Substitutions in an antibody Fv against a Verrucomicrobiota acylphosphatase

Target acylphosphatase: MNRKELRIIYIGSVQGVGFRWTVKRLSCGYEVVGTIRNLPDGTVELVVQGKQSELEEFAQAIRDSGLGPHIRDEQISWSPIPQSSEEGWHEKCYKTFEIV

Starting Fv, numbered sequentially along each chain: VH: EVQLVESGAEVKKPGASVKVSCKASGYTFTGNFMHWVRQAPGQRLEWMGWIRPRSGKPKYSQKFQDRVTITRDTSASTAYMELSSLRSEDTAIYYCARPDIDFVESGGEPTPTLNSYWGQGTLVTVSS VL: QSALTQPASVSGSPGQSITISCTGTSSFDLDENPVSWFQQHPGKAPKLMLYDTSKRPSGVSSRFSGSKSGNTASLTISGLQAEDEADYYCSSLDSDNEYVFGGGTKLTVL

Predicted complex (target, then binder):
């Protein structure tokens, strides 16, 4: 299975601009699951899982949306989906895409 | 100004195929999905599928997946829907539609809003 | 059998408020899914009136409002006007992310 986890920290004028709603709306068109949330330092965290090509297209859709001008920088990290920790740490295996 | 202009009405025989085009203008074609929705006379709207214009990857309704092909030509800013093995039940108006997330600045805070743009509809009549 | 059930018709007089319901079947849970509403005049393409259950696109009158309670979504039109006479469709996403439309409700303004 060619599934990955993508984590992006969005830096910029990203809180209070409908960022999370927009990303959740966009996710409806992609085969992805995960979360999006505001962090206390004023950034927004995306954690999303799926096929690598889907995750890349989804991330590009976010940049190409009206959110793009609000994003000054992205801190991007890729991980394999944790497999043994999924059985013991099921909280990392998301079933849907949610705002948290 | 966002506009979606569809190709003209078609009359087809059972067993044939039809290809409807939807030319987009007034926005970046590759930035949003293009949907296809049909409506038989006096009936509800039926979603047929969408295409991501950037990658060309489509998603099809389970009902239509064996007969529908959705494509695009990015250089022409045009999406296409082709329905094969036509039956009389396929007589309908075929719409392209594009949801769009706009950001409206009102009261000093940007607020995203969803709009939906529709083509004028293409009547496809299937009769023997 | 539609996964989203609407009354076939509703009517009201100018100035009144009317409500159109949209109820998921036992296999379709509207409580967990956003609802959109479309207005369609005869011979015209549909127009998005509400999305995400209660939000209005820019340019849509505040006379149009929406709500959801349990497995039923509602479109309310206040201050009914002659031009509100149209067909109204609810829509949502199913668990496979396919778009589903209700059967439609014909609104007559008397």
């Amino acid at each position: 299975m060619n599934r990955k986890e993508l984590r992006i920290i969005y830096i910029g004028s990203v809180q209070g601009v409908g960022f999370r709603w927009t990303v959740k709306r966009l996710s409806c068109g992609y085969e992805v699951v995960g979360t999006i949330r505001n962090l206390p330092d004023g950034t927004v965290e995306l954690v999303v899982q799926g096929k690598q090509s889907e995750l890349e297209e989804f991330a590009q859709a976010i940049r190409d949306s009206g959110l793009g001008p609000h994003i000054r920088d992205e801190q991007i990290s890729w991980s394999p989906i944790p497999q043994s920790s999924e059985e013991g740490w099921h909280e990392k295996c998301y079933k849907t895409f949610e705002i948290v | 100004e966002v506009q979606l202009v569809e190709s003209g009405a078609e009359v087809k025989k059972p067993g044939a195929s039809v290809k409807v085009s939807c030319k987009a203008s007034g926005y970046t074609f590759t930035g949003n999905f293009m949907h296809w929705v049909r409506q038989a006379p006096g009936q509800r709207l039926e979603w047929m599928g969408w295409i991501r214009p950037r990658s060309g990857k489509p998603k099809y309704s389970q009902k239509f997946q064996d007969r529908v092909t959705i494509t695009r030509d990015t250089s022409a800013s045009t999406a296409y829907m082709e329905l094969s093995s036509l039956r009389s039940e396929d007589t309908a108006i075929y719409y392209c539609a594009r949801p769009d997330i706009d950001f409206v600045e009102s009261g000093g805070e940007p607020t995203p809003t969803l709009n939906s743009y529709w083509g004028q509809g293409t009547l496809v009549t299937v009769s023997s | 059998q539609s996964a989203l059930t609407q009354p076939a018709s509703v009517s009201g007089s100018p100035g009144q408020s009317i409500t159109i319901s949209c109820t998921g079947t036992s296999s379709f849970d509207l409580d967990e899914n956003p609802v959109s509403w479309f207005q369609q005049h005869p011979g015209k393409a549909p127009k998005l009136m509400l999305y995400d259950t209660s939000k209005r696109p820019s340019g849509v009158s505040s006379r149009f409002s929406g709500s959801k309670s349990g497995n039923t979504a509602s479109l309310t039109i206040s201050g009914l006007q002659a031009e509100d006479e149209a067909d109204y469709y609810c829509s949502s996403l199913d668990s496979d992310n396919e778009y589903v439309f209700g059967g439609g409700t014909k609104l007559t303004v008397l």

Every structure and binding effect below came from computational prediction, and none was measured.

1. Were the binder to take on VH I101Y, the predicted result would be a loss of binding. In the starting design, which served as the first parent, this CDR-H3 isoleucine lay against four helical target residues: Trp21, Thr22, Arg25 and Leu26. The mutant could not be placed reliably on the target, so there were no new contacts to inspect. A compact, branched side chain probably suited that spot better than a long aromatic one with a polar tip. The parent was kept.

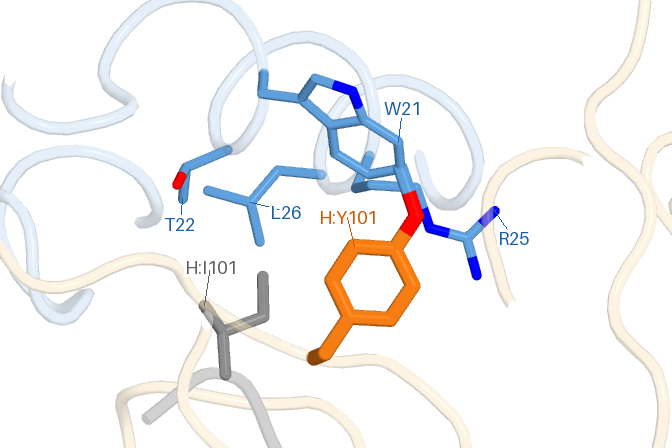
VH I101Y beside target Trp21, Thr22, Arg25 and Leu26, with the old side chain in gray, the new one in orange and target residues in blue. Dashes in these pictures mark polar contacts in a single prediction; the text counts only contacts that most of the models share.

2. Once VH P110F was made, the predicted interaction with the target was undermined. Pro110, also in CDR-H3, had rested on target Val17 and His70, and the phenylalanine version gave no dependable model of the complex. Replacing proline frees the backbone as well as changing the side chain, but the contacts did not show whether either mattered here. Pro110 stayed.

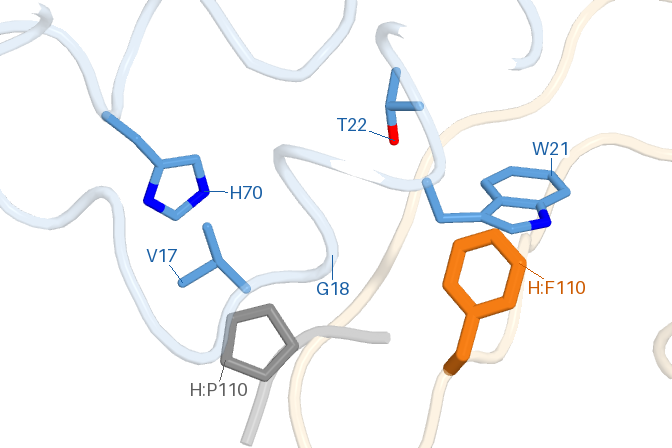
VH P110F laid onto the parent's pose, with target Val17, Gly18, Trp21, Thr22 and His70.

3. Binding-wise, the VH R52H mutant was predicted to be impaired. Arg52 in CDR-H2 had done several jobs on the target: it hydrogen-bonded to the Gly29 backbone, leaned on Tyr30, and formed salt bridges with Glu54 and Glu57. With histidine, no convincing binding arrangement emerged. Histidine is shorter and mostly uncharged at neutral pH, so it presumably could not serve that pair of acids. The substitution was dropped.

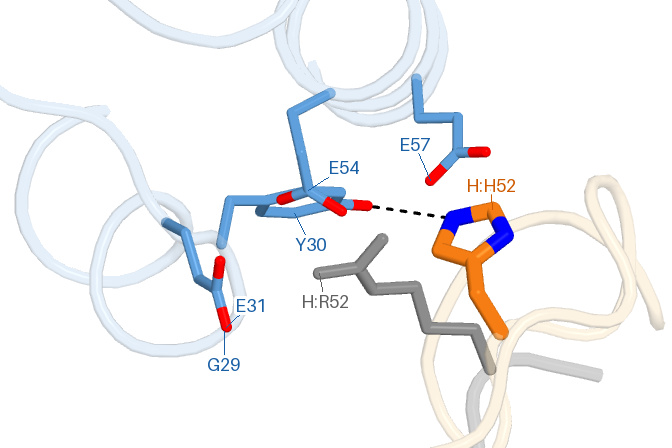
VH R52H with target Gly29, Tyr30, Glu31, Glu54 and Glu57.

4. It would seem that VH L114D left predicted affinity for the target lower. Leu114 in CDR-H3 had packed against target Arg25. An aspartate next to an arginine suggests a salt bridge, but the mutant's placement was too uncertain to show one. Arginine also has a long hydrocarbon stem, and a short, charged side chain that is costly to strip of water may have been a poor neighbor for it. Leucine was retained.

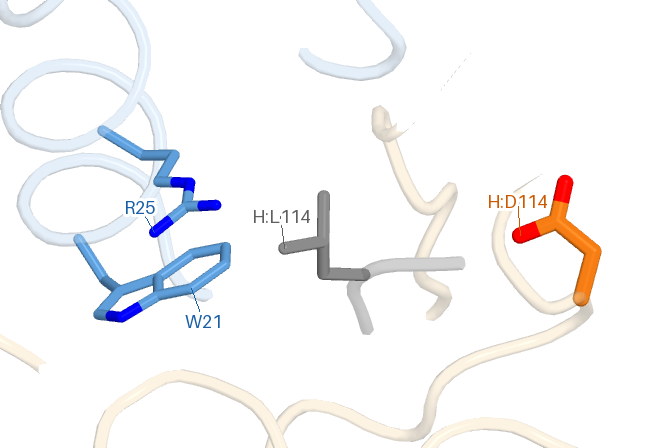
VH L114D laid onto the parent's pose, near target Trp21 and Arg25.

5. Putting Y51R into VL resulted in a predicted loss of binding. Although Tyr51 was a framework residue, it lay directly against target Trp21. The arginine mutant yielded no trustworthy complex. Losing the contact between two aromatic rings was a plausible cause, and a positive charge near target Arg25 may have added to it. The parent was again unchanged.

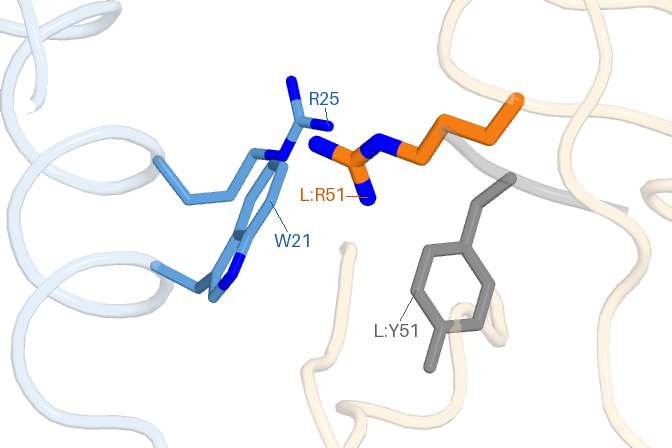
VL Y51R next to target Trp21 and Arg25.

6. Once VH F33H was made, the modelled interaction was greatly strengthened. Phe33 in CDR-H1 had packed against target Gly29 and Tyr30. Histidine kept both contacts and added a hydrogen bond to the Gly29 backbone, and the Fv settled into a somewhat different position. The likely lesson was that this patch, where a target helix ends, offered a backbone partner that a purely hydrocarbon ring could not use. Histidine supplied a flat ring and a polar nitrogen together. This mutant became the parent.

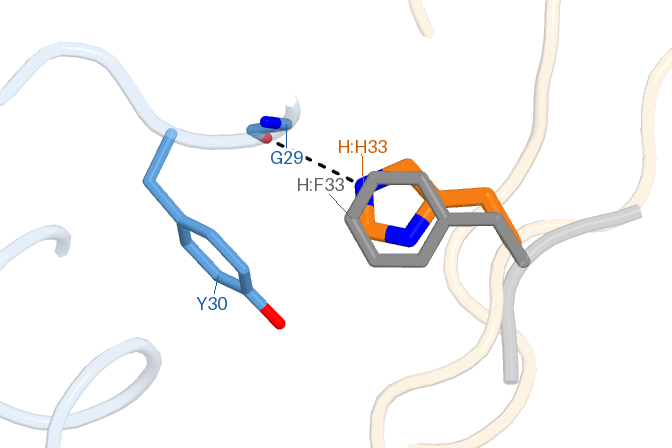
VH F33H against target Gly29 and Tyr30.

7. In terms of predicted binding, the VH P112H mutant was severely impaired. Pro112 in CDR-H3 had sat against target Gly18 and Trp21, and histidine touched the same two residues, so the contacts did not explain the drop. Proline may have been holding the loop in a useful shape, or a small nonpolar ring may simply have fitted better. The F33H parent was kept.

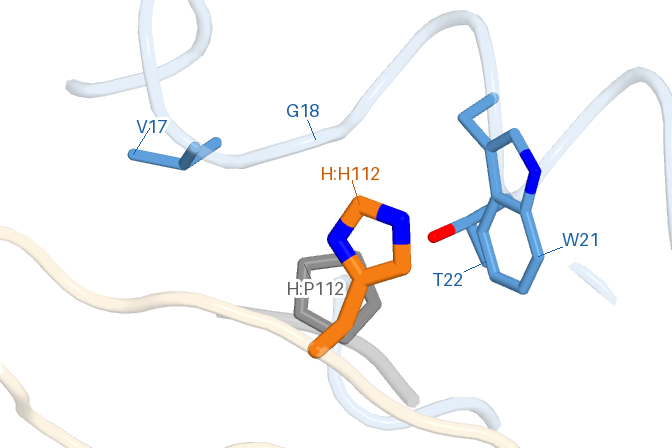
VH P112H with target Val17, Gly18, Trp21 and Thr22.

8. It appeared that VH R52N left computed affinity far lower. As with histidine at this position, the Fv found no credible placement on the target. Asparagine can donate hydrogen bonds, but it has neither the charge nor the length that arginine used to engage target Glu54 and Glu57 while also contacting Gly29 and Tyr30. The two substitutions together suggested that polarity alone was not enough, and Arg52 remained.

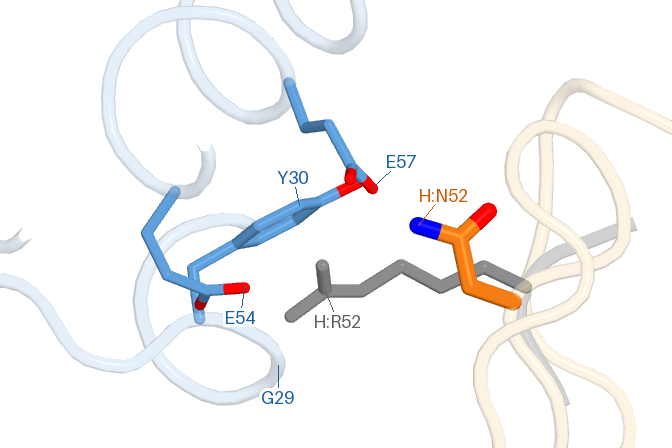
VH R52N laid onto the parent's pose, with target Gly29, Tyr30, Glu54 and Glu57.

9. Giving the binder VH G31F brought a predicted improvement in binding. Gly31 in CDR-H1 had only grazed target Tyr30 and Asp64, whereas phenylalanine packed against Asp64. The binding position shifted, and VH Leu114 regained its contact with target Arg25. The ring probably filled space that glycine had left empty, although the repositioning could also have contributed. G31F was carried forward together with F33H.

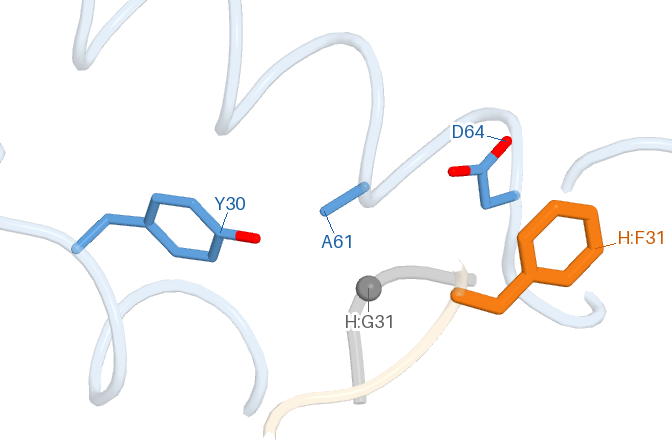
VH G31F near target Tyr30, Ala61 and Asp64.

10. With VL N97K in place, the interaction was predicted to be strengthened. Asn97 in CDR-L3 had made only glancing contact with target Cys28. Lysine reached the backbone of target Ser27, Tyr30 and Val32 and hydrogen-bonded to all three. Backbone carbonyls at the end of a helix make good partners for an ammonium group, which probably explained why a long, positive side chain suited the site. VH Lys59 also gained a salt bridge with target Glu31. The new parent carried VH G31F/F33H and VL N97K.

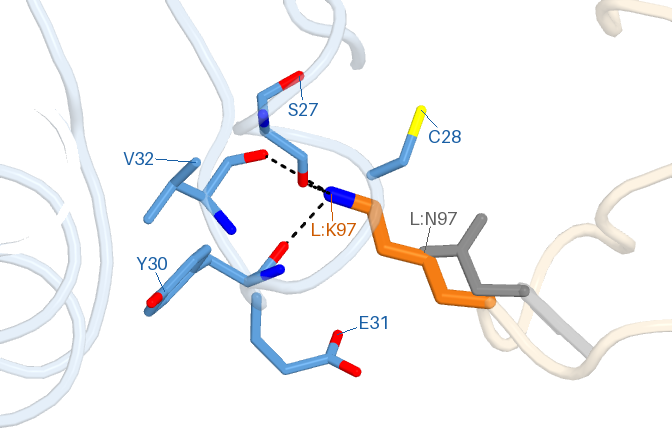
VL N97K with target Ser27, Cys28, Tyr30, Glu31 and Val32.

11. As for the VH P110Y mutant, predicted binding was essentially unchanged. In this parent, Pro110 only brushed target Val17 and His70. Tyrosine packed against both and hydrogen-bonded to the backbone of target Gly66 as the pose shifted, yet these additions brought no net benefit. An aromatic ring could evidently be accommodated here. The contrast with P110F could not be assigned to the hydroxyl, because the two mutants had different parents. Proline was kept.

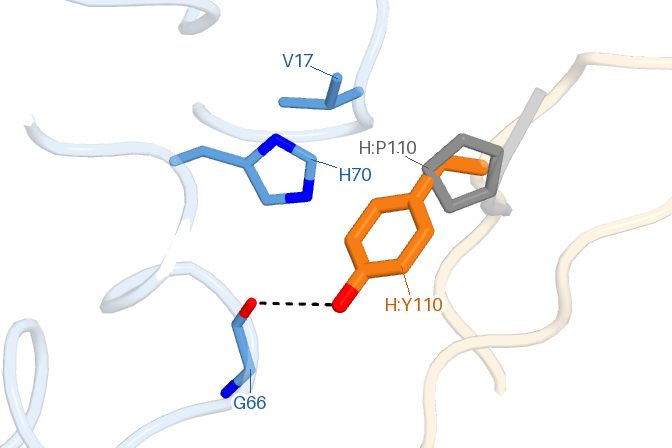
VH P110Y with target Val17, Gly66 and His70.

12. It would seem that VL L93E left predicted affinity much lower. Leu93 in CDR-L3 had packed against target Cys28, while glutamate made no lasting contact with the target. The Fv moved, losing both the salt bridge from VH Lys59 to target Glu31 and the hydrogen bond from VL Lys97 to target Ser27. A small hydrophobic contact may therefore have been supporting the polar network around it. The substitution was discarded.

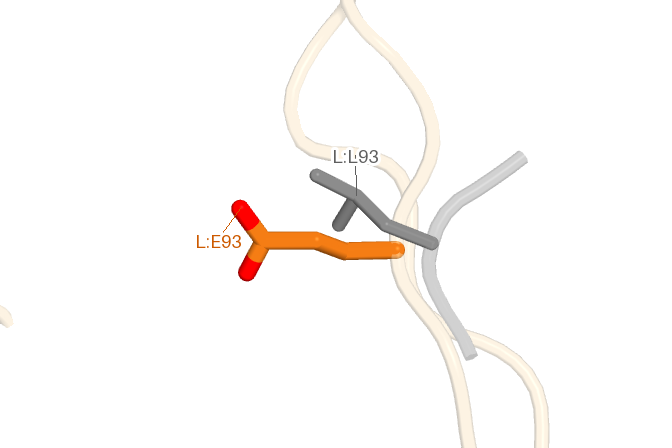
VL L93E with the parent laid onto the mutant's pose and no target residue close enough to be drawn.

13. Were VL N33D adopted, the expected result would be no real change in binding. Neither asparagine nor aspartate at this CDR-L1 position held a consistent contact with the target. The pose moved, but the new negative charge had no evident partner, which fitted the neutral outcome. The parent stayed as it was.

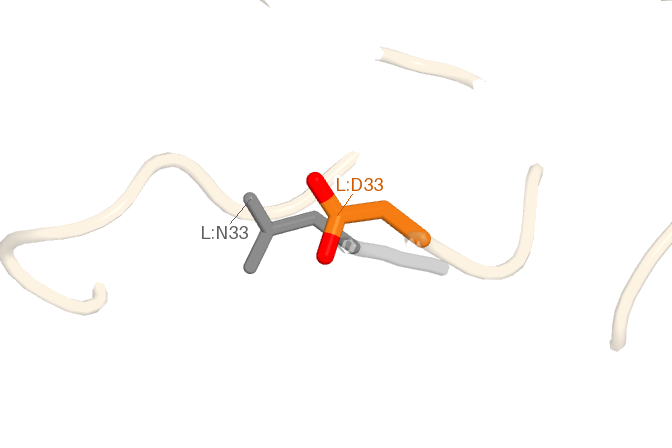
VL N33D, with no target residue close enough to be drawn.

14. After VL K55G was introduced, the modelled interaction was preserved at about the parent's level. Lys55 in CDR-L2 had only skimmed target Trp21, and glycine had no stable contact. The Fv shifted and VH Leu114 came away from target Arg25, with no clear penalty. Neither contact seemed essential in this background, but nothing was gained and the substitution was not taken up.

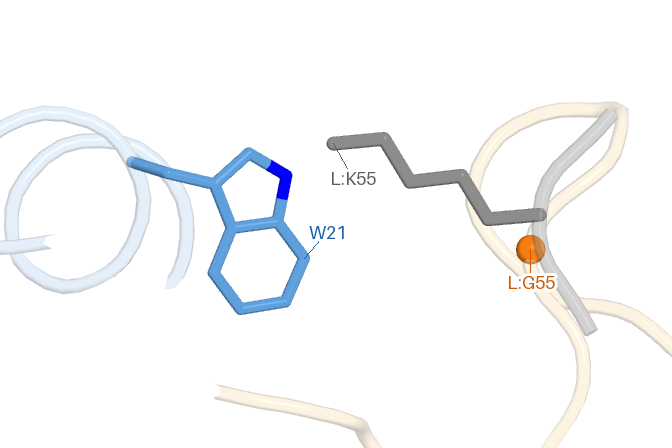
VL K55G beside target Trp21.

15. Binding-wise, the VH S55K mutant was predicted to be heavily impaired. Ser55 in CDR-H2 had hydrogen-bonded to target Glu57. Lysine might look like a natural partner for that acid, but it formed no persistent target contact. The pose changed, and three more contacts went: VH Arg52 with the target Gly29 backbone, VH Ile101 with target Trp21, and VH Phe103 with target Thr22. Lysine was possibly too long for a gap that serine spanned neatly, or one positive charge too many beside VH Arg52, Arg54 and Lys57. Serine was retained.

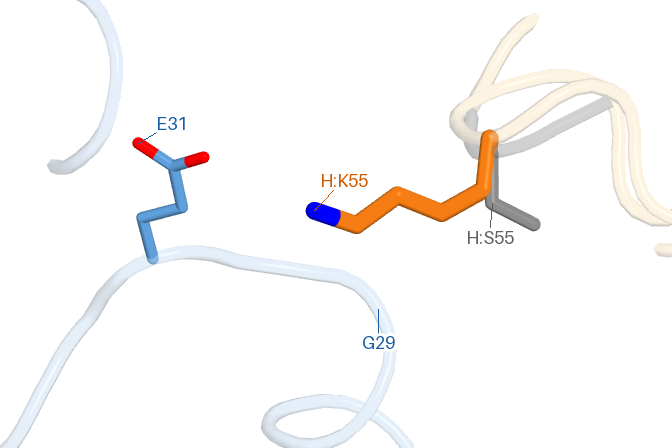
VH S55K with the parent laid onto the mutant's pose, showing target Gly29 and Glu31.

16. It appeared that VH L114Q left computed affinity about where it was. Leucine's packing on target Arg25 gave way to faint glutamine contacts with Trp21 and Arg25. In the shifted pose, VL Asp52 gained a salt bridge with target Arg25, while VL Glu32 came close to the like-charged target Glu98. These changes may have roughly cancelled. Leucine was thus not indispensable, and neutral glutamine was tolerated where aspartate had not been, though in a different parent. Leu114 stayed.

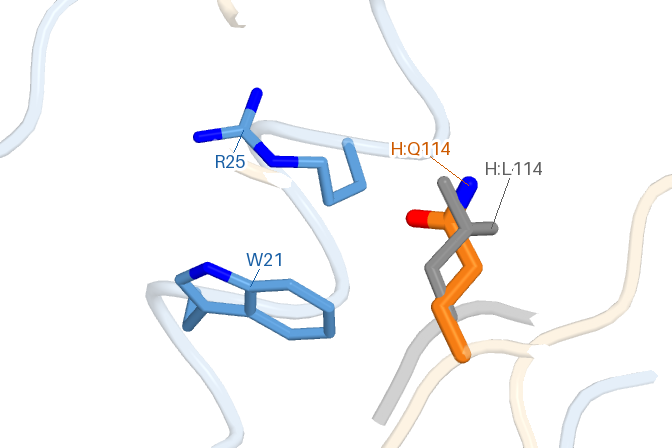
VH L114Q near target Trp21 and Arg25.

17. Exchanging leucine for asparagine in VL L93N gave a predicted loss of binding. The contact with target Cys28 disappeared again and the pose moved, although the penalty was smaller than with glutamate. Since a neutral polar residue also cost something, the hydrophobic contact itself seemed to matter, with glutamate's charge perhaps doing further harm. The parent was kept.

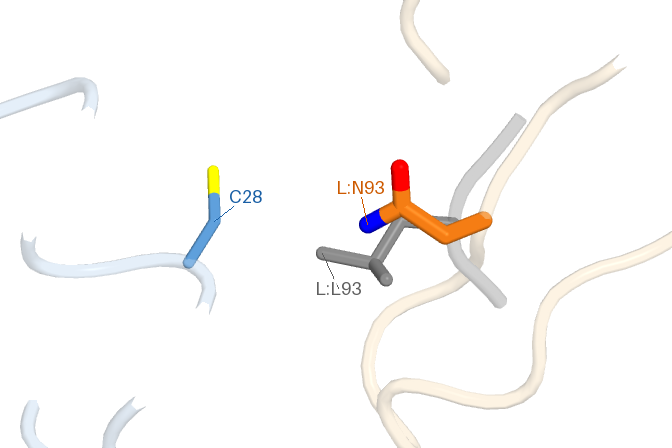
VL L93N beside target Cys28.

The best design overall was the parent established at mutant 10, carrying VH G31F/F33H and VL N97K. It was predicted to bind far better than the starting Fv, and its interface was modelled with confidence.

Final sequence: VH: EVQLVESGAEVKKPGASVKVSCKASGYTFTFNHMHWVRQAPGQRLEWMGWIRPRSGKPKYSQKFQDRVTITRDTSASTAYMELSSLRSEDTAIYYCARPDIDFVESGGEPTPTLNSYWGQGTLVTVSS VL: QSALTQPASVSGSPGQSITISCTGTSSFDLDENPVSWFQQHPGKAPKLMLYDTSKRPSGVSSRFSGSKSGNTASLTISGLQAEDEADYYCSSLDSDKEYVFGGGTKLTVL

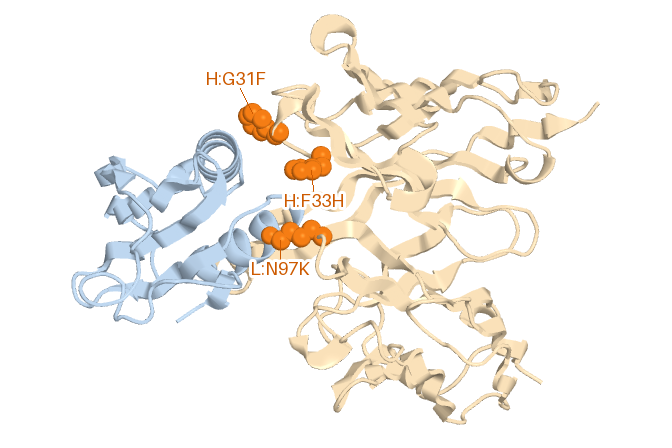
The final complex, with the target in pale blue, the binder in pale orange and the side chains that differ from the start as orange spheres.

For this target, the predictions favored hydrogen bonds to the backbone from Ser27 to Val32, supplied by a polar ring at VH 33, arginine at VH 52 and lysine at VL 97. Next to these, they favored hydrophobic leucine at VL 93 against target Cys28, and phenylalanine over glycine at VH 31 against target Asp64.

The target's acidic residues were met by basic VH side chains: Arg52 with Glu54 and Glu57, Lys57 with Glu54, Arg54 with Asp64, and Lys59 with Glu31. Of these, only Arg52 was varied, and it appeared to need both length and charge. Among them, VH 55 did better as a small hydrogen-bonding serine.

Around the target's Trp21 helix, the predictions favored keeping branched VH Ile101, compact VH Pro112 and aromatic VL Tyr51. VH Phe103 and VL Asp52 also made contact there but were not tested. VH 110 and 114 and VL 33 and 55 each accepted a substitution without benefit.

The predictions argued against larger rings at VH 101 or 112, shorter neutral residues at VH 52, polar residues at VL 93 and arginine at VL 51. Phenylalanine at VH 110 also fared poorly in the starting design. Finally, they gave no support to adding a charge simply because its opposite lay nearby, as both VH L114D and VH S55K lowered predicted binding.